Fitting a nanobody to a Roadblock/LAMTOR2 domain

A surface that mixes oily side chains with charged and polar ones poses an awkward problem: a binder has to cover the hydrocarbon without leaving the polar groups stripped of water and short of partners. Our site, on a Roadblock/LAMTOR2 domain-containing protein from Allacma fusca, is such a surface, with leucine, valine and methionine lying among aspartate, arginine and serine.

The target sequence is: MQADDIDDTVKRIAGHRGVLGVIIAARDGMPIKTTMDNTSTVLYVGTAIALFERSQSLVRDVDPSNALQFMRIRTAKYELMVSVEEEYIVVAVQNTKFTE

The starting binder is a 125-residue nanobody: QVQLVESGGGSVQAGGSLRLSCAASGQTDSLAAFGWFRQAPGKEREGVAALFRVGGSTYYADSVKGRFTVSLDNAKNTVYLQMNSLKPEDTALYYCAAKKPSYGTTDPFADFEYWGQGTQVTVSA

Structure prediction before any mutation:
């Protein structure tokens, strides 16, 4: 795990239109880097990991040789994205609406 | 690219209230946090209140906790600072600020990129 690679990844994701926050966490759920405040980081990582674990079980129950890699959850206010990489998990929050 | 315009400043007697407004325009869809800062003559600018859009977390300087409330109207892209129980030491030029997602610190008042021109608040004894 390279600190420069993580920093570059966060900057790239955070630069996309509408991205409100990016969190990189270890595969066990420990936050490594975050663009969000500490309270929101803890809440979003914990929630994302819990959901990922449930969803992974579903994927494996249907096909034991498969693995969950990515989830996208759209809410009324934003879209939550959880991506699983070799060494870490990426959680991103993106604004999907613009007020007229 | 992002413009912030404050309003609502003025003069008030100690114990009074004021509500500041900050209208955000331009490329506001990636603004992750909003803040209010103040600077009294001869002093450094200090953070007063901050609000993070995701999760809605709010943070306050110790000197204003319980008296000031920051809020956001997403539909209007407008940030408010409700200032109650005002004291003469609250007299300052108040700035609205905003930032895109940034990391590397636990300080909720760090890394603000966009700033308004400020609105004066004067509290008489």
């Amino acid at each position: 795990m390279q600190a420069d690679d993580i920093d570059d990844t966060v900057k790239r994701i955070a630069g996309h239109r509408g991205v409100l926050g990016v969190i990189i966490a270890a595969r066990d759920g420990m936050p490594i880097k975050t663009t969000m405040d500490n309270t929101s980081t803890v809440l979003y990582v914990g929630t994302a990991i819990a959901l990922f674990e449930r969803s992974q079980s579903l994927v494996r129950d249907v096909d034991p040789s498969n693995a969950l890699q990515f989830m996208r959850i759209r809410t009324a206010k934003y879209e939550l994205m959880v991506s699983v990489e070799e060494e870490y998990i990426v959680v991103a929050v993106q604004n999907t609406k613009f007020t007229e | 690219q992002v413009q912030l315009v404050e309003s609502g400043g003025g003069s008030v007697q100690a114990g009074g209230s004021l509500r500041l407004s900050c209208a955000a325009s331009g490329q506001t869809d990636s603004l992750a946090a909003f803040g209010w800062f103040r600077q009294a003559p001869g002093k450094e600018r200090e953070g007063v209140a901050a609000l993070f859009r995701v999760g809605g977390s709010t943070y306050y300087a110790d000197s204003v906790k319980g008296r000031f409330t920051v809020s956001l109207d997403n539909a209007k892209n407008t940030v408010y600072l409700q200032m109650n129980s005002l004291k003469p030491e609250d007299t300052a030029l108040y700035y609205c600020a905003a930032k895109k997602p940034s990391y590397g610190t636990t300080d909720p008042f760090a890394d603000f990129e966009y700033w308004g021109q400020g609105t004066q608040v004067t509290v008489s004894a």

All structures and binding outcomes here are computational predictions, and none comes from an experiment. Residues are numbered sequentially along each chain, with no antibody numbering scheme. Every mutation is in the binder, and each variant is built from and compared with the best design so far, the incumbent.

Would a variant with D29L and V54K improve on the starting design? In CDR1, Asp29 forms a salt bridge with the target's Arg17, a backbone hydrogen bond to Asn95 and a contact with Phe98. In CDR2, Val54 nestles among the target's Leu20, Met36, Tyr44 and Val93, its backbone bonding to Ser40. No, the prediction is a large setback, with no reliable bound structure. Losing a salt bridge and pushing a charge into an oily patch could each be responsible.

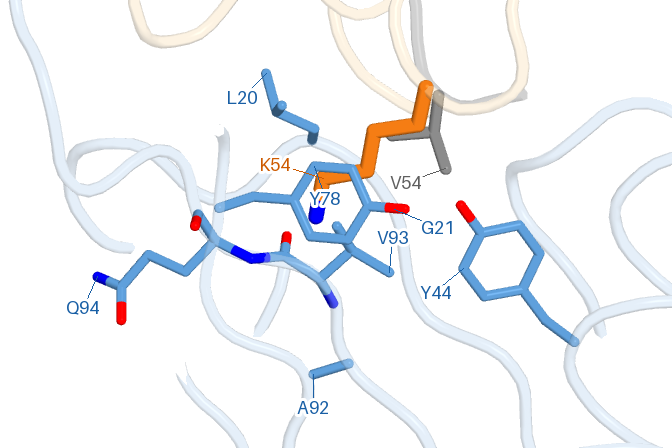
V54K laid onto the earlier design's pose near target Leu20, Tyr44 and Val93, with the old side chain gray, the new one orange and target residues blue. Throughout, dashed lines are the polar contacts of just the one model drawn; only those that persist from model to model count as bonds in the text.

What would you anticipate from Y103L? Tyr103, in CDR3, hydrogen-bonds to the target's Asp7 and rests against Asp7, Val10 and Lys33. Predicted binding improves, and this variant becomes the incumbent. Leu103 keeps the same neighbors without the hydrogen bond, which suggests that nonpolar fit matters more here than the hydroxyl does.

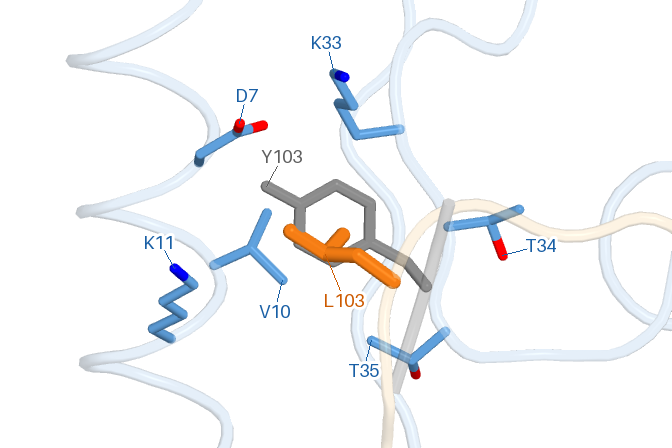
Y103L beside target Asp7, Val10 and Lys33.

What do G55R, S102L and L103I do together? Gly55 in CDR2 grazes the target's Ser40 and Tyr44, Ser102 in CDR3 grazes its Thr34 and Thr35, and Leu103 lies against its Asp7, Val10 and Lys33. They impair predicted binding. Arg55 bonds to target Ser40 and meets Leu43 and Tyr44, the other mutated positions keep their contacts, and binder Pro101 reaches target Ala14. However, the binder's Asp29 and Val54 lose their backbone hydrogen bonds, so the added contacts may come at the price of poorer seating.

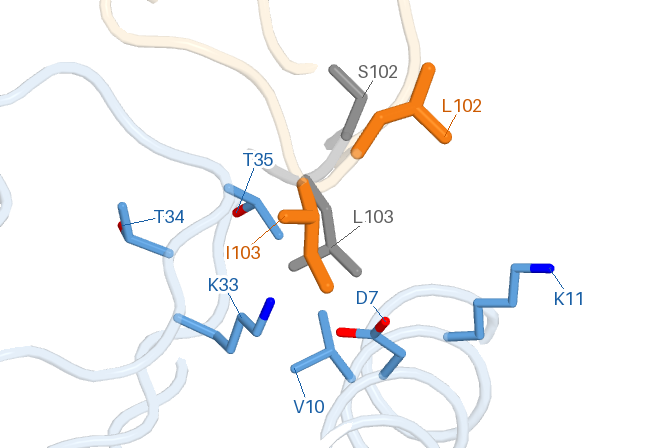
L103I and S102L with target Asp7, Val10, Lys33, Thr34 and Thr35.

Would swapping the incumbent for a variant with A32V and S57P help? Ala32 in CDR1 now only brushes the target's Leu20, while Ser57 in CDR2 hydrogen-bonds to its Asp37 and Ser40. No, this is a major predicted setback, and the binder cannot be placed with confidence. Proline lacks a hydrogen-bond donor and constrains the backbone, a plausible cause, though the bulkier valine may contribute.

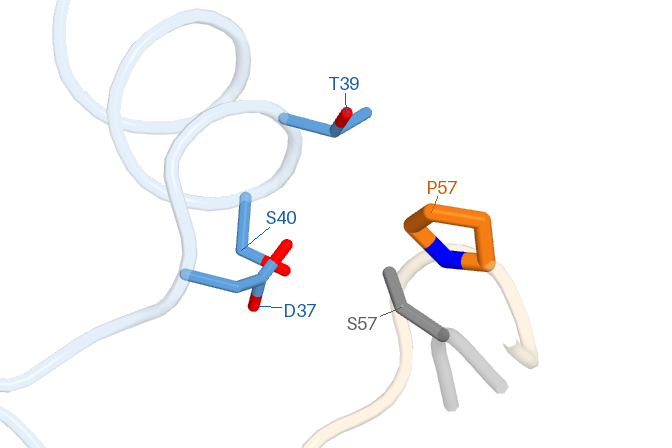
S57P beside target Asp37, Thr39 and Ser40.

If you tried L31R, S57G and S102Y, what would you expect? Leu31 in CDR1 lightly touches the target's Leu20, Ser57 bonds to its Asp37 and Ser40, and Ser102 skims its Thr34 and Thr35. Computed binding declines steeply, leaving no trustworthy complex to inspect. Glycine cannot supply serine's side-chain hydrogen bonds, but either of the large newcomers could also be at fault.

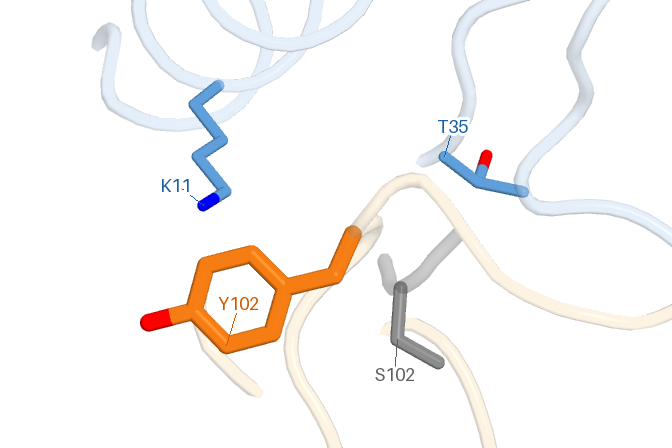
S102Y near target Lys11 and Thr35.

What does S102R do on its own? The serine it replaces sits at the fringe of the target's Thr34 and Thr35. Predicted binding is essentially unchanged, so the incumbent stays. Arg102 makes the same glancing contact, probably leaving most of its long, charged side chain in water.

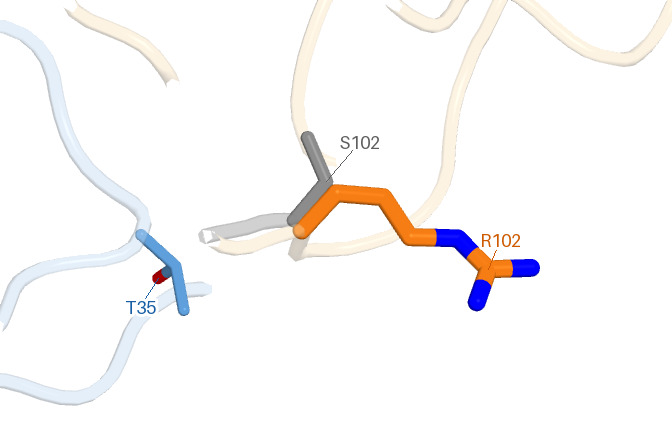
S102R near target Thr35.

Would G104M give us a better binder? Gly104, in CDR3, makes only faint contact with the target's Thr34. No, it is a lateral change in predicted binding and is not kept. Met104 forms a backbone-to-backbone hydrogen bond with target Thr34 and lies along Thr34, Thr35, Met36 and Asp37. The contacts do not explain why this richer interface brings no clear gain.

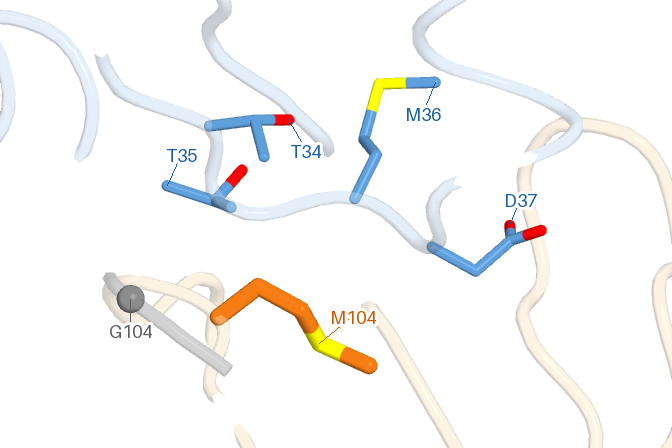
G104M alongside target Thr34, Thr35, Met36 and Asp37.

What would you anticipate from G104M combined with T106G and P108Q? Gly104 just reaches the target's Thr34, while Thr106 and Pro108, also in CDR3, have no lasting contact with the target. The result is a large predicted improvement, and all three mutations enter the incumbent. Met104 again pairs its backbone with target Thr34 and covers Thr34, Thr35 and Met36, while the binder's Gly106 and Gln108 stay out of steady contact. Since G104M alone is neutral, the gain appears to need at least one of its companions. Adding a glycine and removing a proline may let the loop settle with less strain.

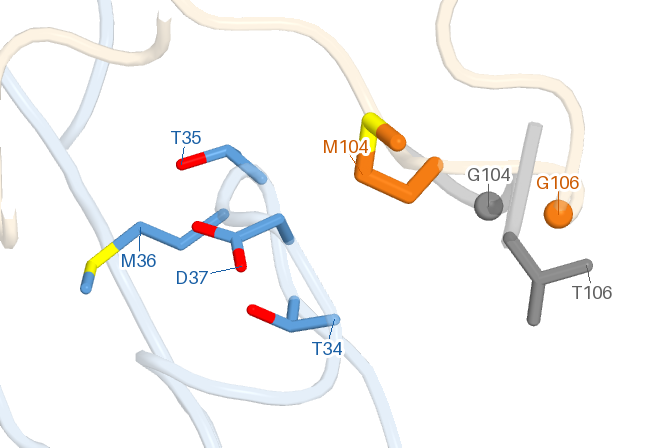
G104M and T106G with target Thr34, Thr35, Met36 and Asp37.

How does M104L affect binding? Met104 stretches across the target's Thr34, Thr35 and Met36, with a backbone bond to Thr34. The mutation weakens predicted binding. Leu104 keeps that bond but packs against target Met36 alone. Elsewhere, binder Phe52 leaves target Asp37, although binder Ala32 and Pro101 gain contact with target Leu20 and Ala14, respectively. Branched leucine probably follows this stretch less well than flexible methionine.

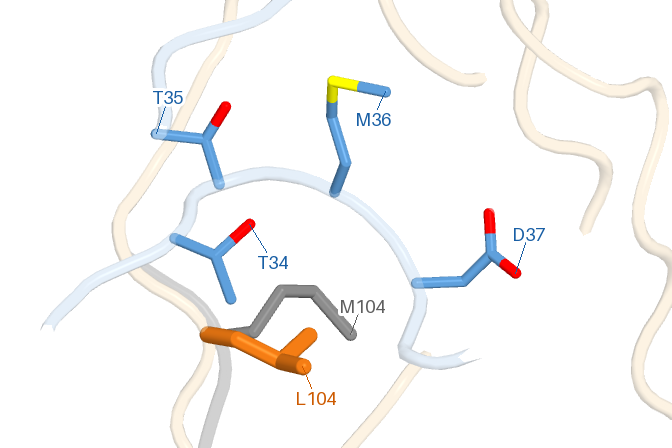
M104L alongside target Thr34, Thr35, Met36 and Asp37.

Would S102R improve the incumbent now that its CDR3 has changed? Ser102 still only skims the target's Thr34 and Thr35. No, the prediction is a lateral move, and serine stays. Arginine's contact is just as faint, again suggesting that this position has room for a long side chain but little to offer it.

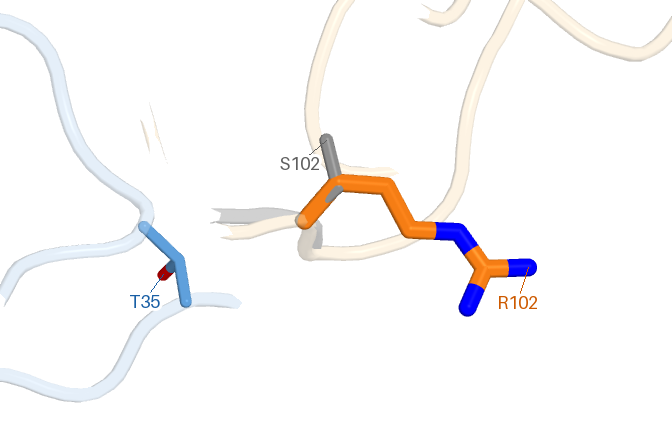
S102R beside target Thr35.

If you tried D29I, L31F and F52L, what outcome would you expect? Asp29 engages the target's Arg17, Asn95 and Phe98, Leu31 brushes its Leu20, and Phe52 in CDR2 leans on its Asp37. Predicted binding falls sharply, and no dependable bound arrangement emerges. Like the earlier leucine at position 29, isoleucine cannot form the salt bridge. That is a likely cost, though neither replacement is tested alone.

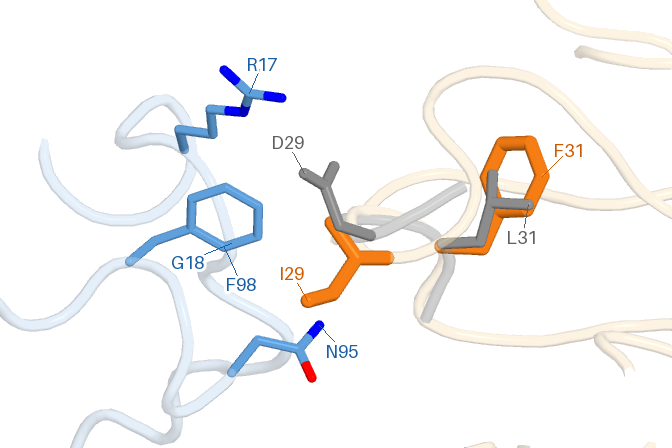
D29I and L31F laid onto the earlier design's pose, with target Arg17, Gly18, Asn95 and Phe98.

What does S57T do to binding? Ser57 hydrogen-bonds to the target's Asp37 and Ser40, where a loop runs into a helix. Modelled binding stays about the same, and the mutation is not carried forward. Thr57 preserves those bonds and adds packing against target Asp37 and Thr39. The retained hydroxyl seems to do the same job, with little benefit from the extra methyl group.

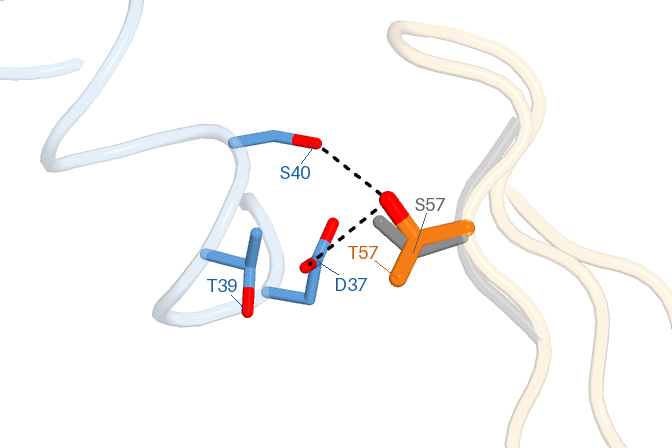
S57T beside target Asp37, Thr39 and Ser40.

Would trading the incumbent for a variant with L31V and V54I pay off? Leu31 grazes the target's Leu20, and Val54 occupies the patch formed by its Leu20, Met36, Tyr44 and Val93. No, it is a predicted setback. Val31 remains marginal, while Ile54 keeps valine's contacts and also reaches target Tyr78. The contacts give no clear explanation: the patch may be crowded, or binder Leu31 may help shape its own loop.

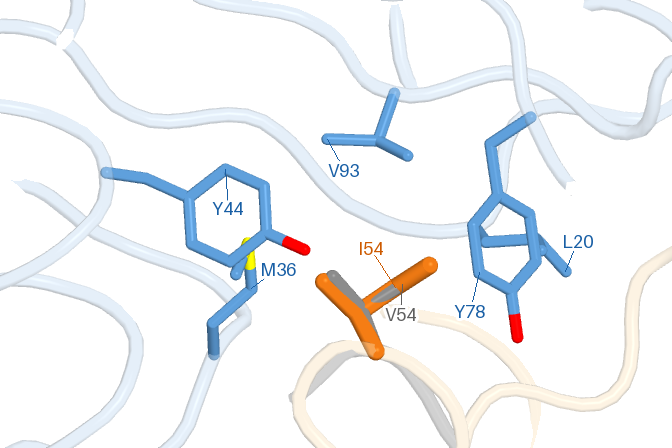
V54I among target Leu20, Met36, Tyr44, Tyr78 and Val93.

What would you anticipate from D29S with R53L? Asp29 pairs with the target's Arg17 and contacts Asn95 and Phe98. Arg53, in CDR2, rests on the target's Leu20 and in this incumbent makes a backbone hydrogen bond to its Tyr78. Computed binding declines. Ser29 retains only the backbone bond to target Asn95, and Leu53 has no persistent contact. New packing between binder Ser30 and target Gly18 apparently cannot offset the combined losses.

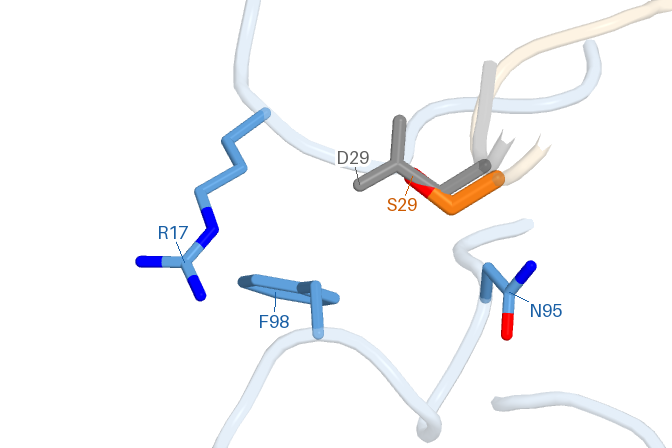
D29S near target Arg17, Asn95 and Phe98.

How do V54Y and L103I affect binding? Val54 sits in the oily patch with its backbone bonded to target Ser40, and Leu103 meets target Asp7, Val10 and Lys33. Together they impair predicted binding. Tyr54 keeps much of the packing and hydrogen-bonds to target Asp37, while its backbone bond moves to target Tyr44. The binder's Phe52 and Ser57 lose their respective packing and bond with that aspartate. In CDR3, Ile103 no longer packs against target Lys33, nor Met104 against target Thr34. The large ring may disrupt its neighbors, though isoleucine could share the blame.

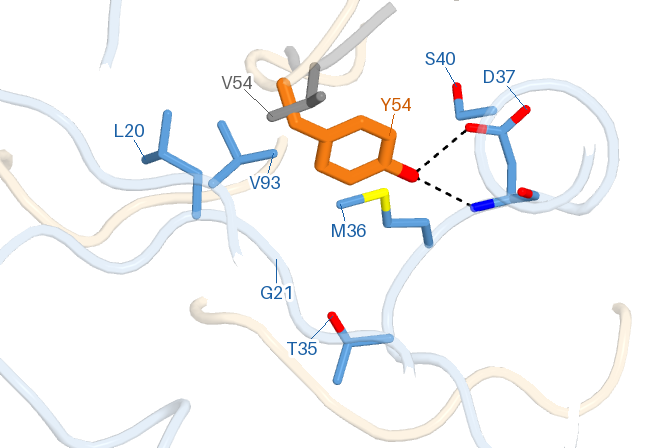
V54Y among target Leu20, Met36, Asp37, Ser40 and Val93.

Would a variant with V54M and S57G beat the incumbent? Val54 contacts the target's Leu20, Met36, Tyr44 and Val93, and Ser57 bonds to its Asp37 and Ser40. No, the predicted setback is large. Met54 keeps valine's contacts and adds target Tyr78, but Gly57 loses the hydrogen bonds and merely brushes target Asp37. Those missing bonds are the most visible suspect, although extra bulk at position 54 may also hurt.

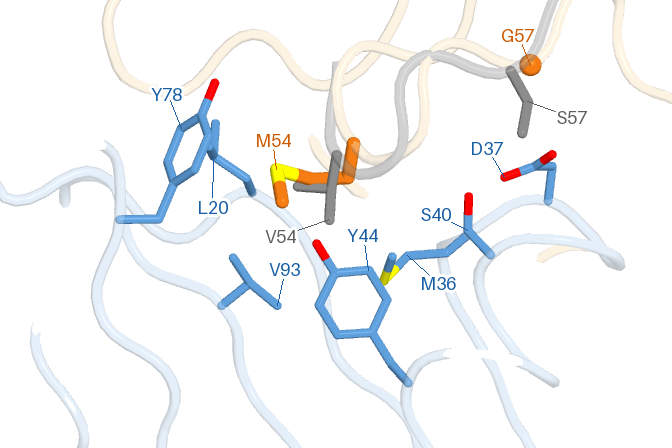
V54M and S57G with target Leu20, Met36, Asp37, Ser40, Tyr44 and Tyr78.

If you tried Y59T, what would you expect? Tyr59, in CDR2, both hydrogen-bonds to the target's Asp37 and lies against it. Predicted binding declines. Thr59 makes no steady contact, though binder Ser57 now packs against the aspartate. Threonine has a hydroxyl too, but is presumably too short to deliver it.

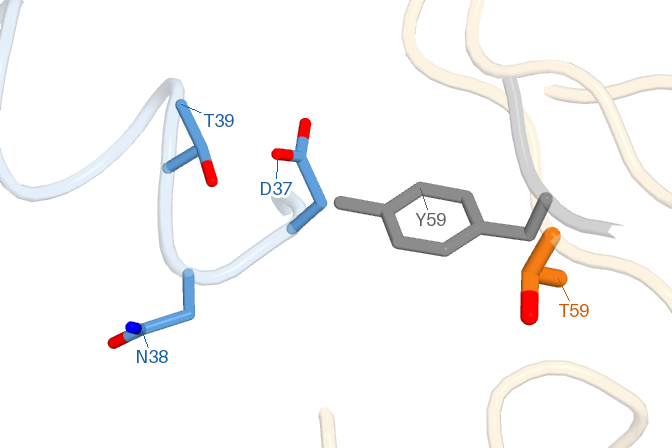
Y59T near target Asp37, Asn38 and Thr39.

What does Y59R do to binding? It replaces the same tyrosine, with its packing and hydrogen bond to the target's Asp37. Predicted binding is severely impaired. Arg59 forms a salt bridge with that aspartate, but binder Phe52 stops packing against it, and binder Val54 loses its backbone bond to target Ser40. A charge pair seems a poor substitute for a ring that may help seat the rest of CDR2.

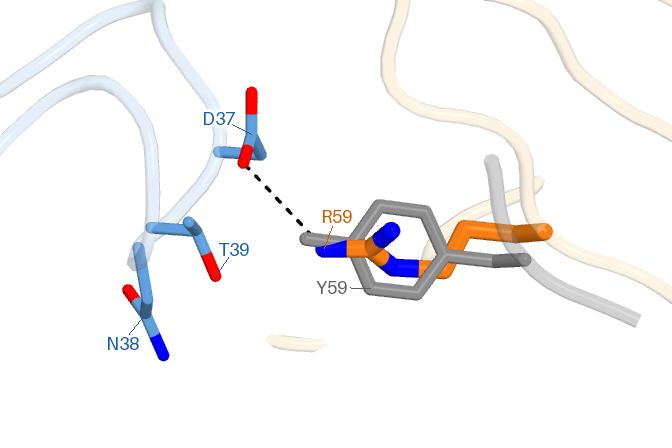
Y59R near target Asp37, Asn38 and Thr39.

Would swapping in S57N and S102K improve the incumbent? Ser57 bonds to the target's Asp37 and Ser40, while Ser102 skims its Thr34 and Thr35. Yes, predicted binding improves, and both mutations are kept. Asn57 maintains the hydrogen bonds and adds packing against target Asp37 and Thr39, while Lys102 stays peripheral. The amide may offer better geometry, but threonine makes the same contacts without a gain, and neither mutation is tested alone, so the credit remains open.

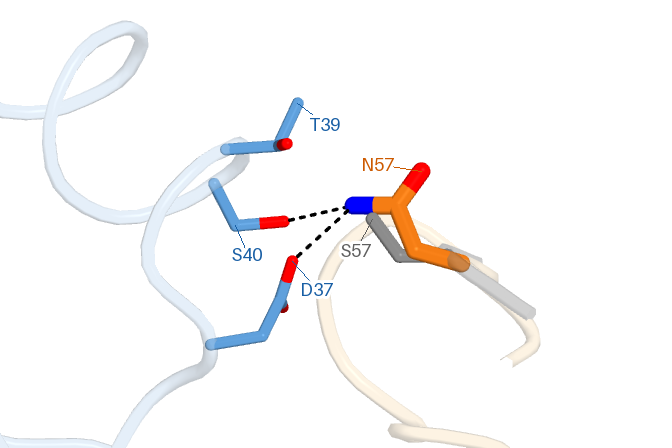
S57N beside target Asp37, Thr39 and Ser40.

That variant is the best design overall, carrying S57N, S102K, Y103L, G104M, T106G and P108Q. It is predicted to bind far better than the starting nanobody, and its interface is modelled with confidence.

Its sequence is: QVQLVESGGGSVQAGGSLRLSCAASGQTDSLAAFGWFRQAPGKEREGVAALFRVGGNTYYADSVKGRFTVSLDNAKNTVYLQMNSLKPEDTALYYCAAKKPKLMTGDQFADFEYWGQGTQVTVSA

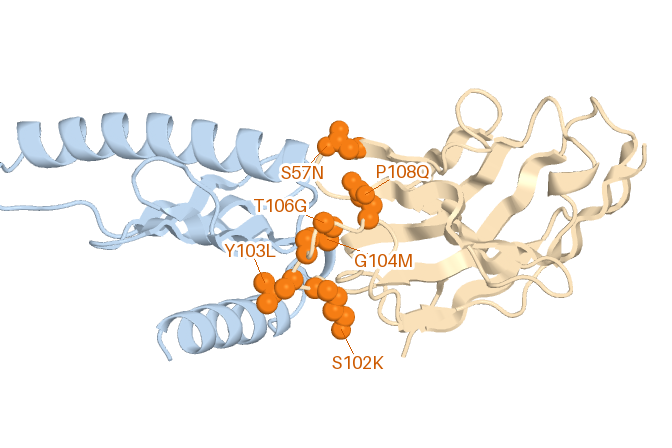
The whole final complex, with the target pale blue, the binder pale orange and the side chains that differ from the start shown as orange spheres.

So what does this target want from a binder? In CDR1, the predictions favor keeping Asp29 opposite the target's Arg17. In CDR2, they favor Arg53 against target Leu20 and a compact, nonpolar Val54 in the patch of target Leu20, Met36, Tyr44 and Val93, although the evidence for all three positions comes from combined mutations. Around the target's Asp37 and Ser40, they favor the binder's Phe52 and Tyr59 rings, plus a small hydrogen-bonding side chain at 57, which is asparagine in the best design.

In CDR3, the predictions favor leucine at 103 against target Asp7, Val10 and Lys33, and methionine at 104 along target Thr34 to Met36, accompanied by the binder's Gly106 and Gln108. Binder position 102 tolerates a long, positively charged side chain. The changes to avoid are those found in variants with weaker predicted binding: removing the acid at 29, adding bulk or charge at 54, putting glycine or proline at 57, exchanging Tyr59 for threonine or arginine, and replacing Met104 with leucine.